# Substitutions in a minibinder for dTDP-4-dehydrorhamnose 3,5-epimerase

Target, a bacterial dTDP-4-dehydrorhamnose 3,5-epimerase: MKITETRIPKCYEIVPTILEDKRGRFVKTLHQDIYKSHQLIINFAEEYYSVSKKNVLRGLHFQVPPQDCTKIVYCLEGSVMDVVVDLRKGSPTYGEFELFNLSSENGKIIYIPSGLAHGFYVTSETAIMCYKVSTVYSPKEDTGILWNSVVIPWPNLHPILSERDQSFLPFSEFRSPLVY

Starting minibinder, 66 residues: MSAAQQLALKQAEYPRFLRGHKRNMKKFAGDRLMRKILIAHDPRAIKNFFAEFRRLRILRAREEAQ

Computed backbone of the complex, before any changes:
């Protein structure tokens, strides 16, 4: 398991060891000692997954204080273009984004600190995305910024979106309550 | 914000956007899917990016005439 800090401070890319044989593959996604040695949290309050079709875009989501959360995110089946946007006021990378190719084949995991917005676009026929989060879902604090307002190079300009994901403020109008 | 201020911000954004694109092209050098996506979004070729400069220049001229 190799853990590397991204250009966005405290956001990490985790490349697990993938063990393969004639039965398939085995992947550890969370290891207490390895996470702790990189000062990553290991206590998560909630875990869930989504199943999404080709051309679906979900995001850009985050929770605001006091229910802001750290997440780990990975793709169990298929592939996505995954994105984080730094919303932490005072961050050297405020308003910047990072891109990841997450797939079942590469097993890549993203560790997303509190204060980043998250979204993804499905590049395969189907994708299964798994999440562990440090605070539970809170409808009052759960929110987002508009998916096409950060100059992210999305593969499709007309993705399949929920009504909610189309309703968020653009980044230029967003006043962030998140601090670095 | 005035059109002149918006234009100045947009002009300052282009070098940053181009640097980000070049950085991502390096990051994904061995990733065929991600490179294909990024090439389609080369800021030097994106028509909509330059259309925004044109729109802001027109708006600035209208504001200065008032």
């Amino acid at each position: 398991m190799k853990i590397t800090e991204t250009r966005i401070p405290k956001c990490y890319e985790i490349v697990p060891t993938i063990l393969e044989d004639k039965r398939g593959r085995f992947v550890k996604t969370l290891h207490q000692d390895i996470y702790k040695s990189h000062q990553l949290i290991i206590n998560f309050a909630e875990e869930y997954y989504s199943v999404s079709k080709k051309n679906v875009l979900r995001g850009l989501h985050f929770q605001v204080p006091p229910q802001d959360c750290t997440k780990i995110v990975y793709c169990l089946e298929g592939s996505v273009m995954d994105v984080v946007v730094d919303l932490r006021k005072g961050s050297p990378t405020y308003g910047e984004f990072e891109l990841f190719n997450l797939s079942s084949e590469n097993g890549k995991i993203i560790y997303i600190p509190s204060g980043l917005a998250h979204g993804f676009y499905v590049t395969s026929e189907t994708a299964i995305m798994c999440y562990k989060v440090s605070t539970v879902y809170s409808p009052k604090e759960d929110t987002g910024i508009l998916w096409n307002s950060v100059v992210i190079p999305w593969p499709n300009l007309h993705p399949i979106l929920s009504e909610r994901d189309q309703s968020f403020l653009p980044f230029s109008e967003f006043r962030s309550p998140l601090v670095y | 914000m005035s059109a002149a201020q918006q234009l100045a911000l947009k002009q300052a954004e282009y070098p940053r956007f181009l640097r980000g694109h070049k950085r991502n092209m390096k990051k994904f050098a061995g990733d065929r899917l991600m490179r294909k996506i990024l090439i389609a979004h080369d800021p030097r070729a994106i028509k909509n990016f330059f259309a925004e400069f044109r729109r802001l220049r027109i708006l600035r001229a209208r504001e200065e005439a008032q």

The target site combines strand residues, including Met81 and Glu98 through Asn101, with loops bearing Arg7, Thr123 and the largely nonpolar stretch from Val151 to Pro155. The binder meets it with two helices and their connecting loop.

All structures and binding effects here are computed predictions, not experimental findings. Each candidate makes one substitution in the best design so far and is compared with it.

## Candidate 1: D31Y

Asp31, in the binder's loop, rests against target Asn101 and hydrogen-bonds to it. Introduce D31Y and what you get is a large decline in predicted binding. No reliable bound structure emerges. A bulky ring probably cannot reproduce the short carboxylate's polar contact, and Asp31 stays.

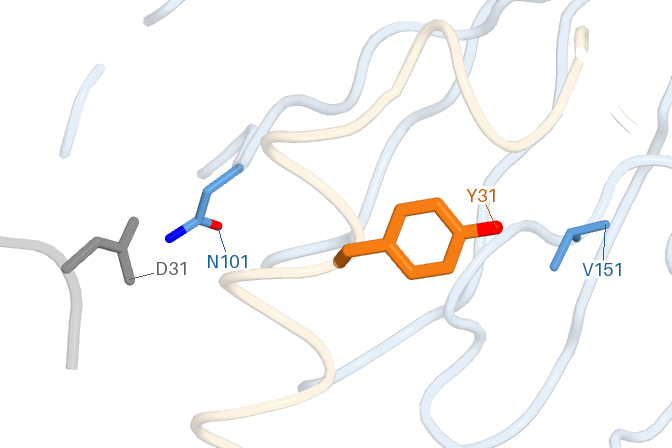
D31Y overlaid on the earlier pose, with the old side chain gray, the new one orange, and target Asn101 and Val151 blue. Dashes in these pictures mark polar contacts in a single prediction; the discussion ignores those that don't recur across predictions.

## Candidate 2: I37D

Ile37, on binder helix 2, lies against target Met81 and Pro155. The verdict on I37D is sharply reduced binding in the prediction. The binder's placement becomes uncertain, plausibly because burying a charge against nonpolar side chains is costly. Ile37 stays.

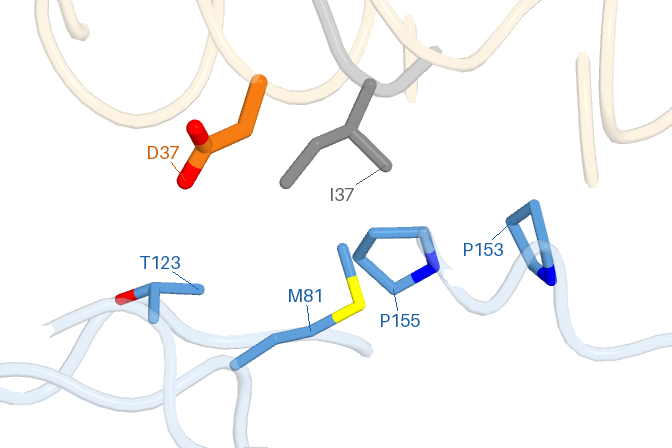
I37D with target Met81, Thr123, Pro153 and Pro155.

## Candidate 3: R23Y

Arg23, on binder helix 1, touches target Arg7 despite their shared positive charge. Built from the starting design, the R23Y variant is predicted to be much the weaker binder. It has no dependable docked position. Arginine may offer a reach and fit that outweigh the repulsion, and it is retained.

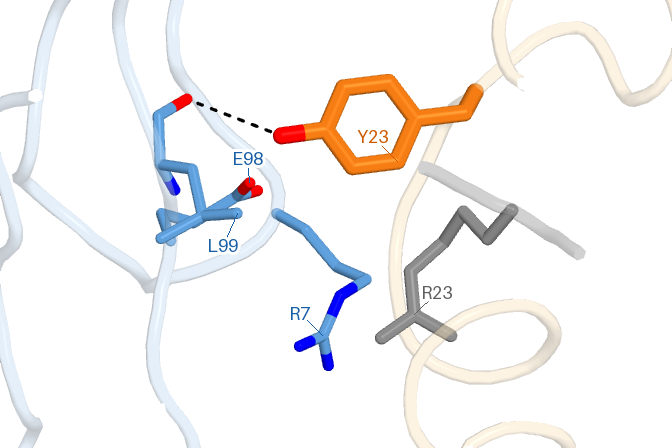
R23Y with target Arg7, Glu98 and Leu99.

## Candidate 4: A29S

Ala29, in the binder's loop, makes no lasting target contact. Introduce A29S and predicted binding improves, so the substitution is carried forward.

Ser29 makes no lasting contact either, but binder Met1 now touches target Asn148 and Ser149, with a backbone hydrogen bond to Asn148. Serine may subtly adjust the loop and thus how the helices sit.

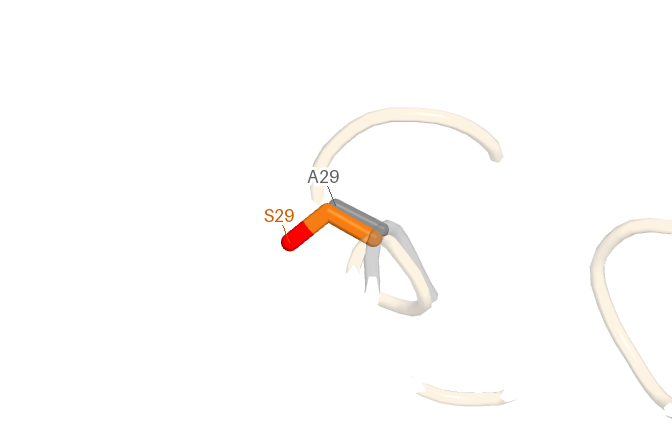
A29S, with no target residue near enough to draw.

## Candidate 5: R32E

Arg32, on binder helix 2, has no consistent partner on the target. The verdict on R32E is greatly reduced predicted binding, and Arg32 stays. The complex cannot be modelled with confidence. Direct contacts do not explain this, though reversing a charge could disturb longer-range electrostatics.

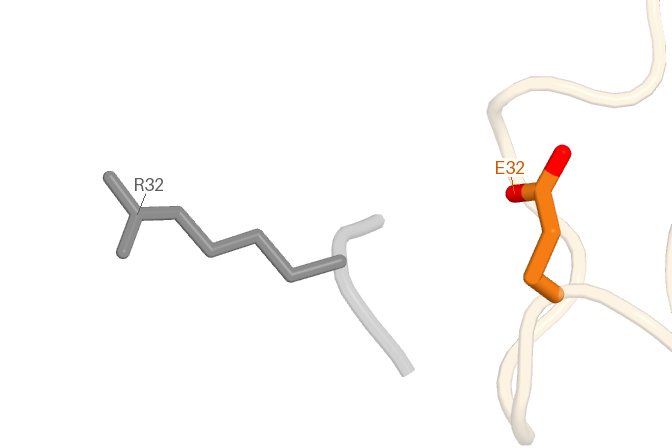
R32E overlaid on the earlier pose, with no target residue near enough to draw.

## Candidate 6: R23D

Binder Arg23 still lies against target Arg7. Made from the best design so far, the R23D variant is by far the weaker binder in the prediction and is dropped. No convincing complex forms. Opposite charges should attract, but aspartate may be too short to replace arginine's packing.

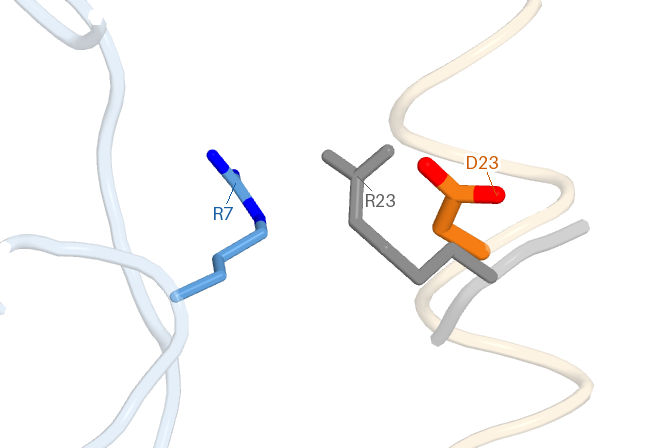
R23D with target Arg7.

## Candidate 7: H41N

His41, on binder helix 2, touches target Pro153 and hydrogen-bonds to the backbone of Trp154. Introduce H41N and what you get is an improvement in predicted binding. It joins A29S in the best design so far.

Asn41 keeps both contacts, while binder Leu9 and Glu13 gain contacts with target Ser149 and Val151, respectively. The smaller amide may preserve the hydrogen bond while letting helix 1 settle closer.

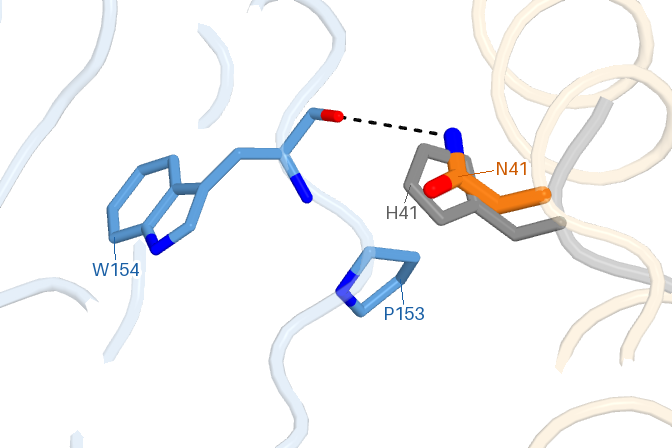
H41N with target Pro153 and Trp154.

## Candidate 8: N48D

Asn48, on binder helix 2, makes no persistent target contact. The verdict on N48D is reduced predicted binding, so it is set aside.

Asp48 also lacks a partner, and binder Met1 and Gln6 lose their contacts with target Asn148. The added charge may shift the binder indirectly.

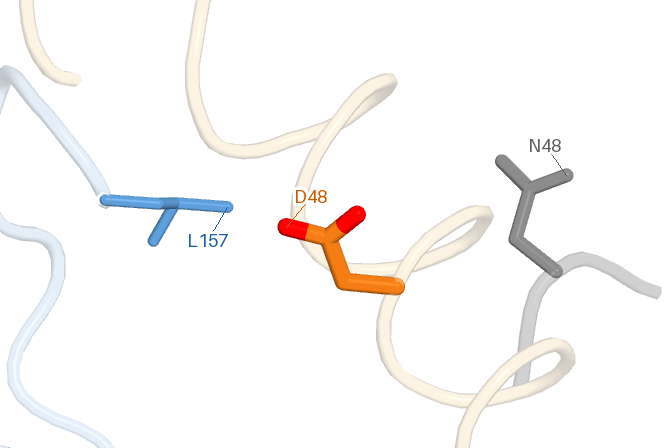
N48D with target Leu157, the earlier binder overlaid on the new pose.

## Candidate 9: R23E

Binder Arg23 remains beside the like-charged target Arg7. Built from the best design so far, the R23E variant is predicted to be the weaker binder and is not kept.

Glu23 does form a salt bridge with Arg7, presumably because it reaches farther than aspartate. Yet tyrosine, aspartate and glutamate all fall short, suggesting that arginine's shape or its role within the binder matters more than local charge pairing.

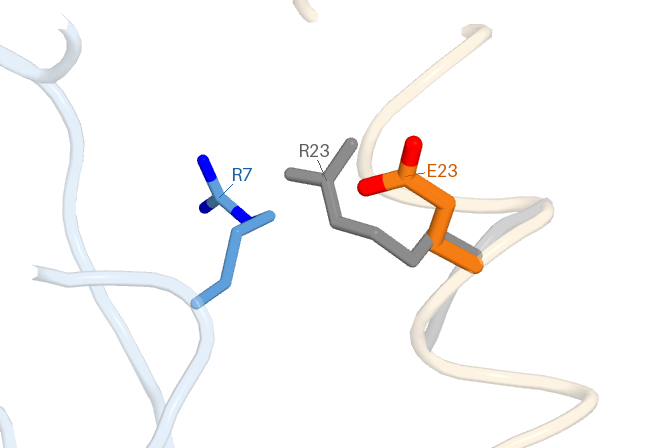
R23E with target Arg7.

## Candidate 10: R16P

Arg16, on binder helix 1, hydrogen-bonds to the backbone of target Gly95 in the best design so far. Introduce R16P and predicted binding falls steeply, so Arg16 stays. The bound arrangement is no longer well defined. Proline cannot donate that hydrogen bond and probably disrupts the helix too.

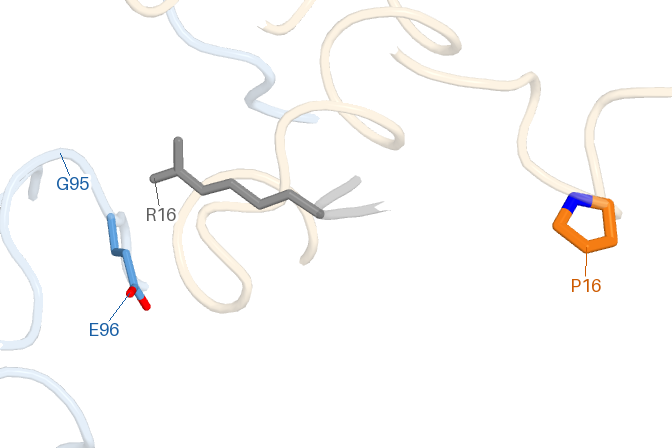
R16P overlaid on the earlier pose, with target Gly95 and Glu96.

## Candidate 11: R32E

With H41N now present, binder Arg32 still has no regular target contact. The verdict on R32E is again a large loss of predicted binding, with no trustworthy placement. Arg32 stays, and the repeat suggests a role that the contacts do not reveal.

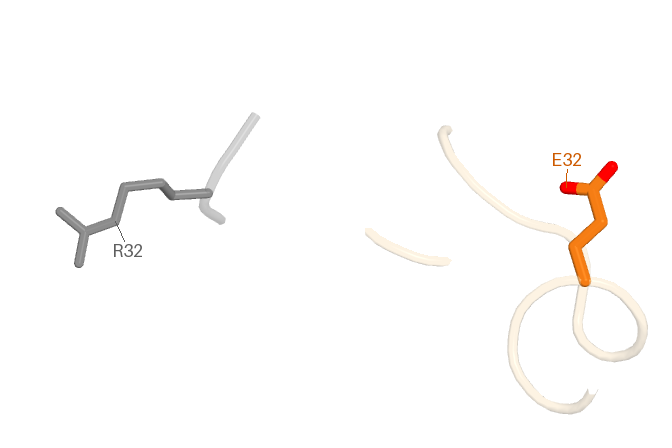
R32E superimposed on the earlier pose, with no target residue within drawing range.

## Candidate 12: N24V

Asn24, on binder helix 1, only grazes target Phe97, Glu98 and Leu99. The N24V variant, made from the best design so far, is a far weaker binder in the prediction and is discarded. It cannot be placed reliably. Branched, nonpolar valine may fit this space poorly or remove a polar interaction within the binder.

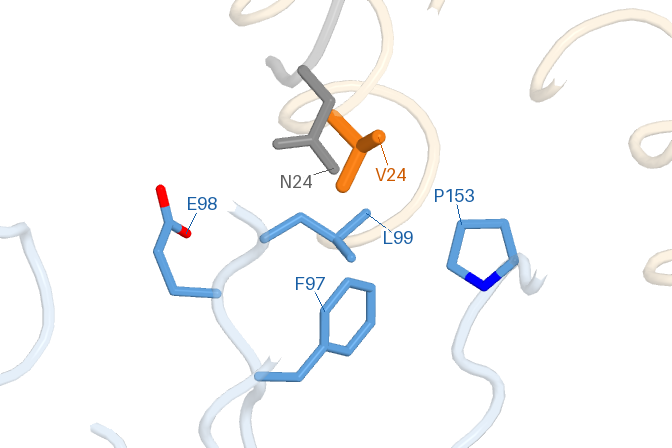
N24V with target Phe97, Glu98, Leu99 and Pro153.

## Candidate 13: D42K

Asp42, on binder helix 2, has no stable target contact. Introduce D42K and what you get is better predicted binding, so it is carried forward with A29S and H41N.

Lys42 has no stable partner either. Binder Phe49 now meets target Val151, while binder Met1 releases target Asn148 and Ser149. The charge reversal may favor a different seating of the helices, and the Met1 contacts appear dispensable.

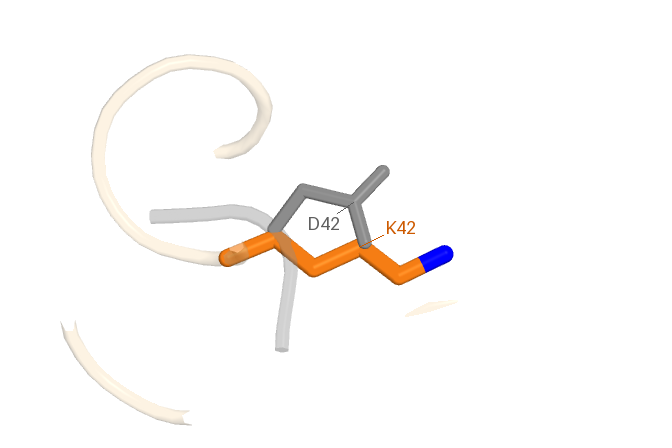
D42K, with no target residue near enough to draw.

## Candidate 14: L9A

Leu9, on binder helix 1, no longer touches the target consistently. The verdict on L9A is essentially unchanged predicted binding, and Leu9 stays. Ala9 likewise makes no sustained contact, so leucine's extra bulk probably contributes little.

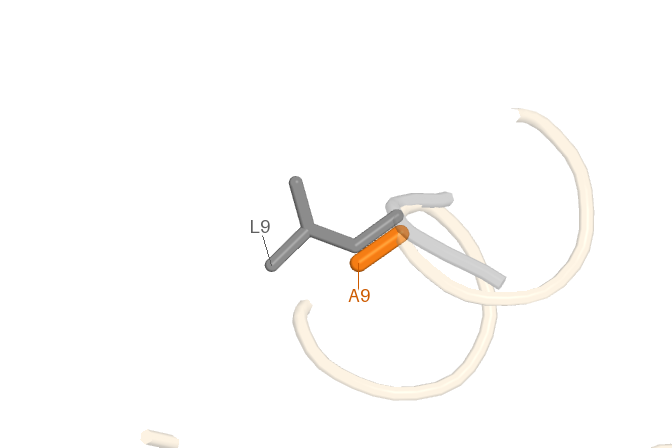
L9A, with no target residue within drawing range.

## Candidate 15: N48D

Binder Asn48 still lacks a lasting target contact. Built from the design that now includes D42K, the N48D variant is predicted to be neither clearly stronger nor weaker, and it is not adopted.

Asp48 gains no partner. The earlier penalty may vanish because Lys42 offsets the charge, or because the Met1 contacts are already gone.

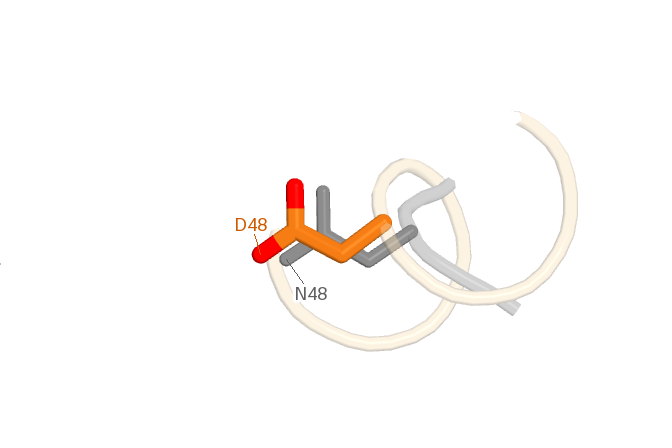
N48D, with no target residue near enough to draw.

## The final design: A29S, H41N and D42K

The best design overall is candidate 13: MSAAQQLALKQAEYPRFLRGHKRNMKKFSGDRLMRKILIANKPRAIKNFFAEFRRLRILRAREEAQ

Its predicted binding is far better than that of the starting design, and its interface is modelled with confidence. Binder Asn41 still touches target Pro153, but the hydrogen bond to the Trp154 backbone now comes from binder Arg44, which also lies against target Leu157.

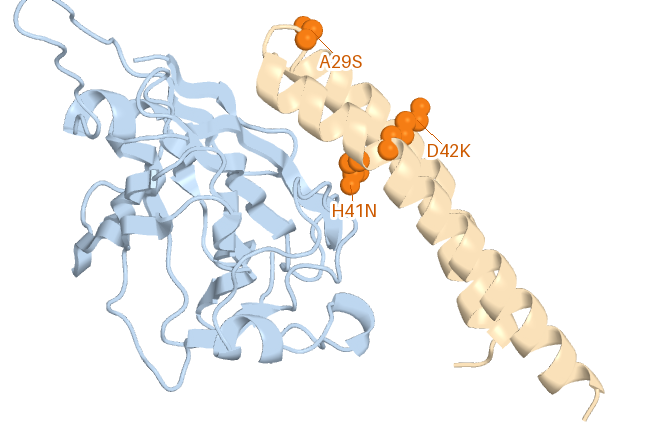
The final complex, with the target pale blue, the binder pale orange, and the side chains changed by A29S, H41N and D42K as orange spheres.

## What this target wants from a binder

The predictions favor nonpolar side chains across the hydrophobic surface. Binder Phe17 and Phe49 meet target Val151, binder Phe28 and Met34 cover target Leu99, and binder Leu33, Ile37 and Leu38 meet target Thr123, Pro155 and Pro153, respectively. Of these, only Ile37 is tested by substitution.

Polar contacts complete the modelled interface: binder Lys27 forms a salt bridge with target Glu98 and a hydrogen bond to the Leu99 backbone, while binder Asp31 and Arg44 hydrogen-bond to target Asn101 and the Trp154 backbone. Elsewhere on the binder, the predictions favor a compact amide at 41, serine at 29 and lysine at 42, the last two apparently acting indirectly.

They disfavor tyrosine at binder position 31, aspartate at 37, proline at 16, valine at 24 and glutamate at 32. They also prefer Arg23 to every replacement tried, even one that turns an apparent repulsion into a salt bridge.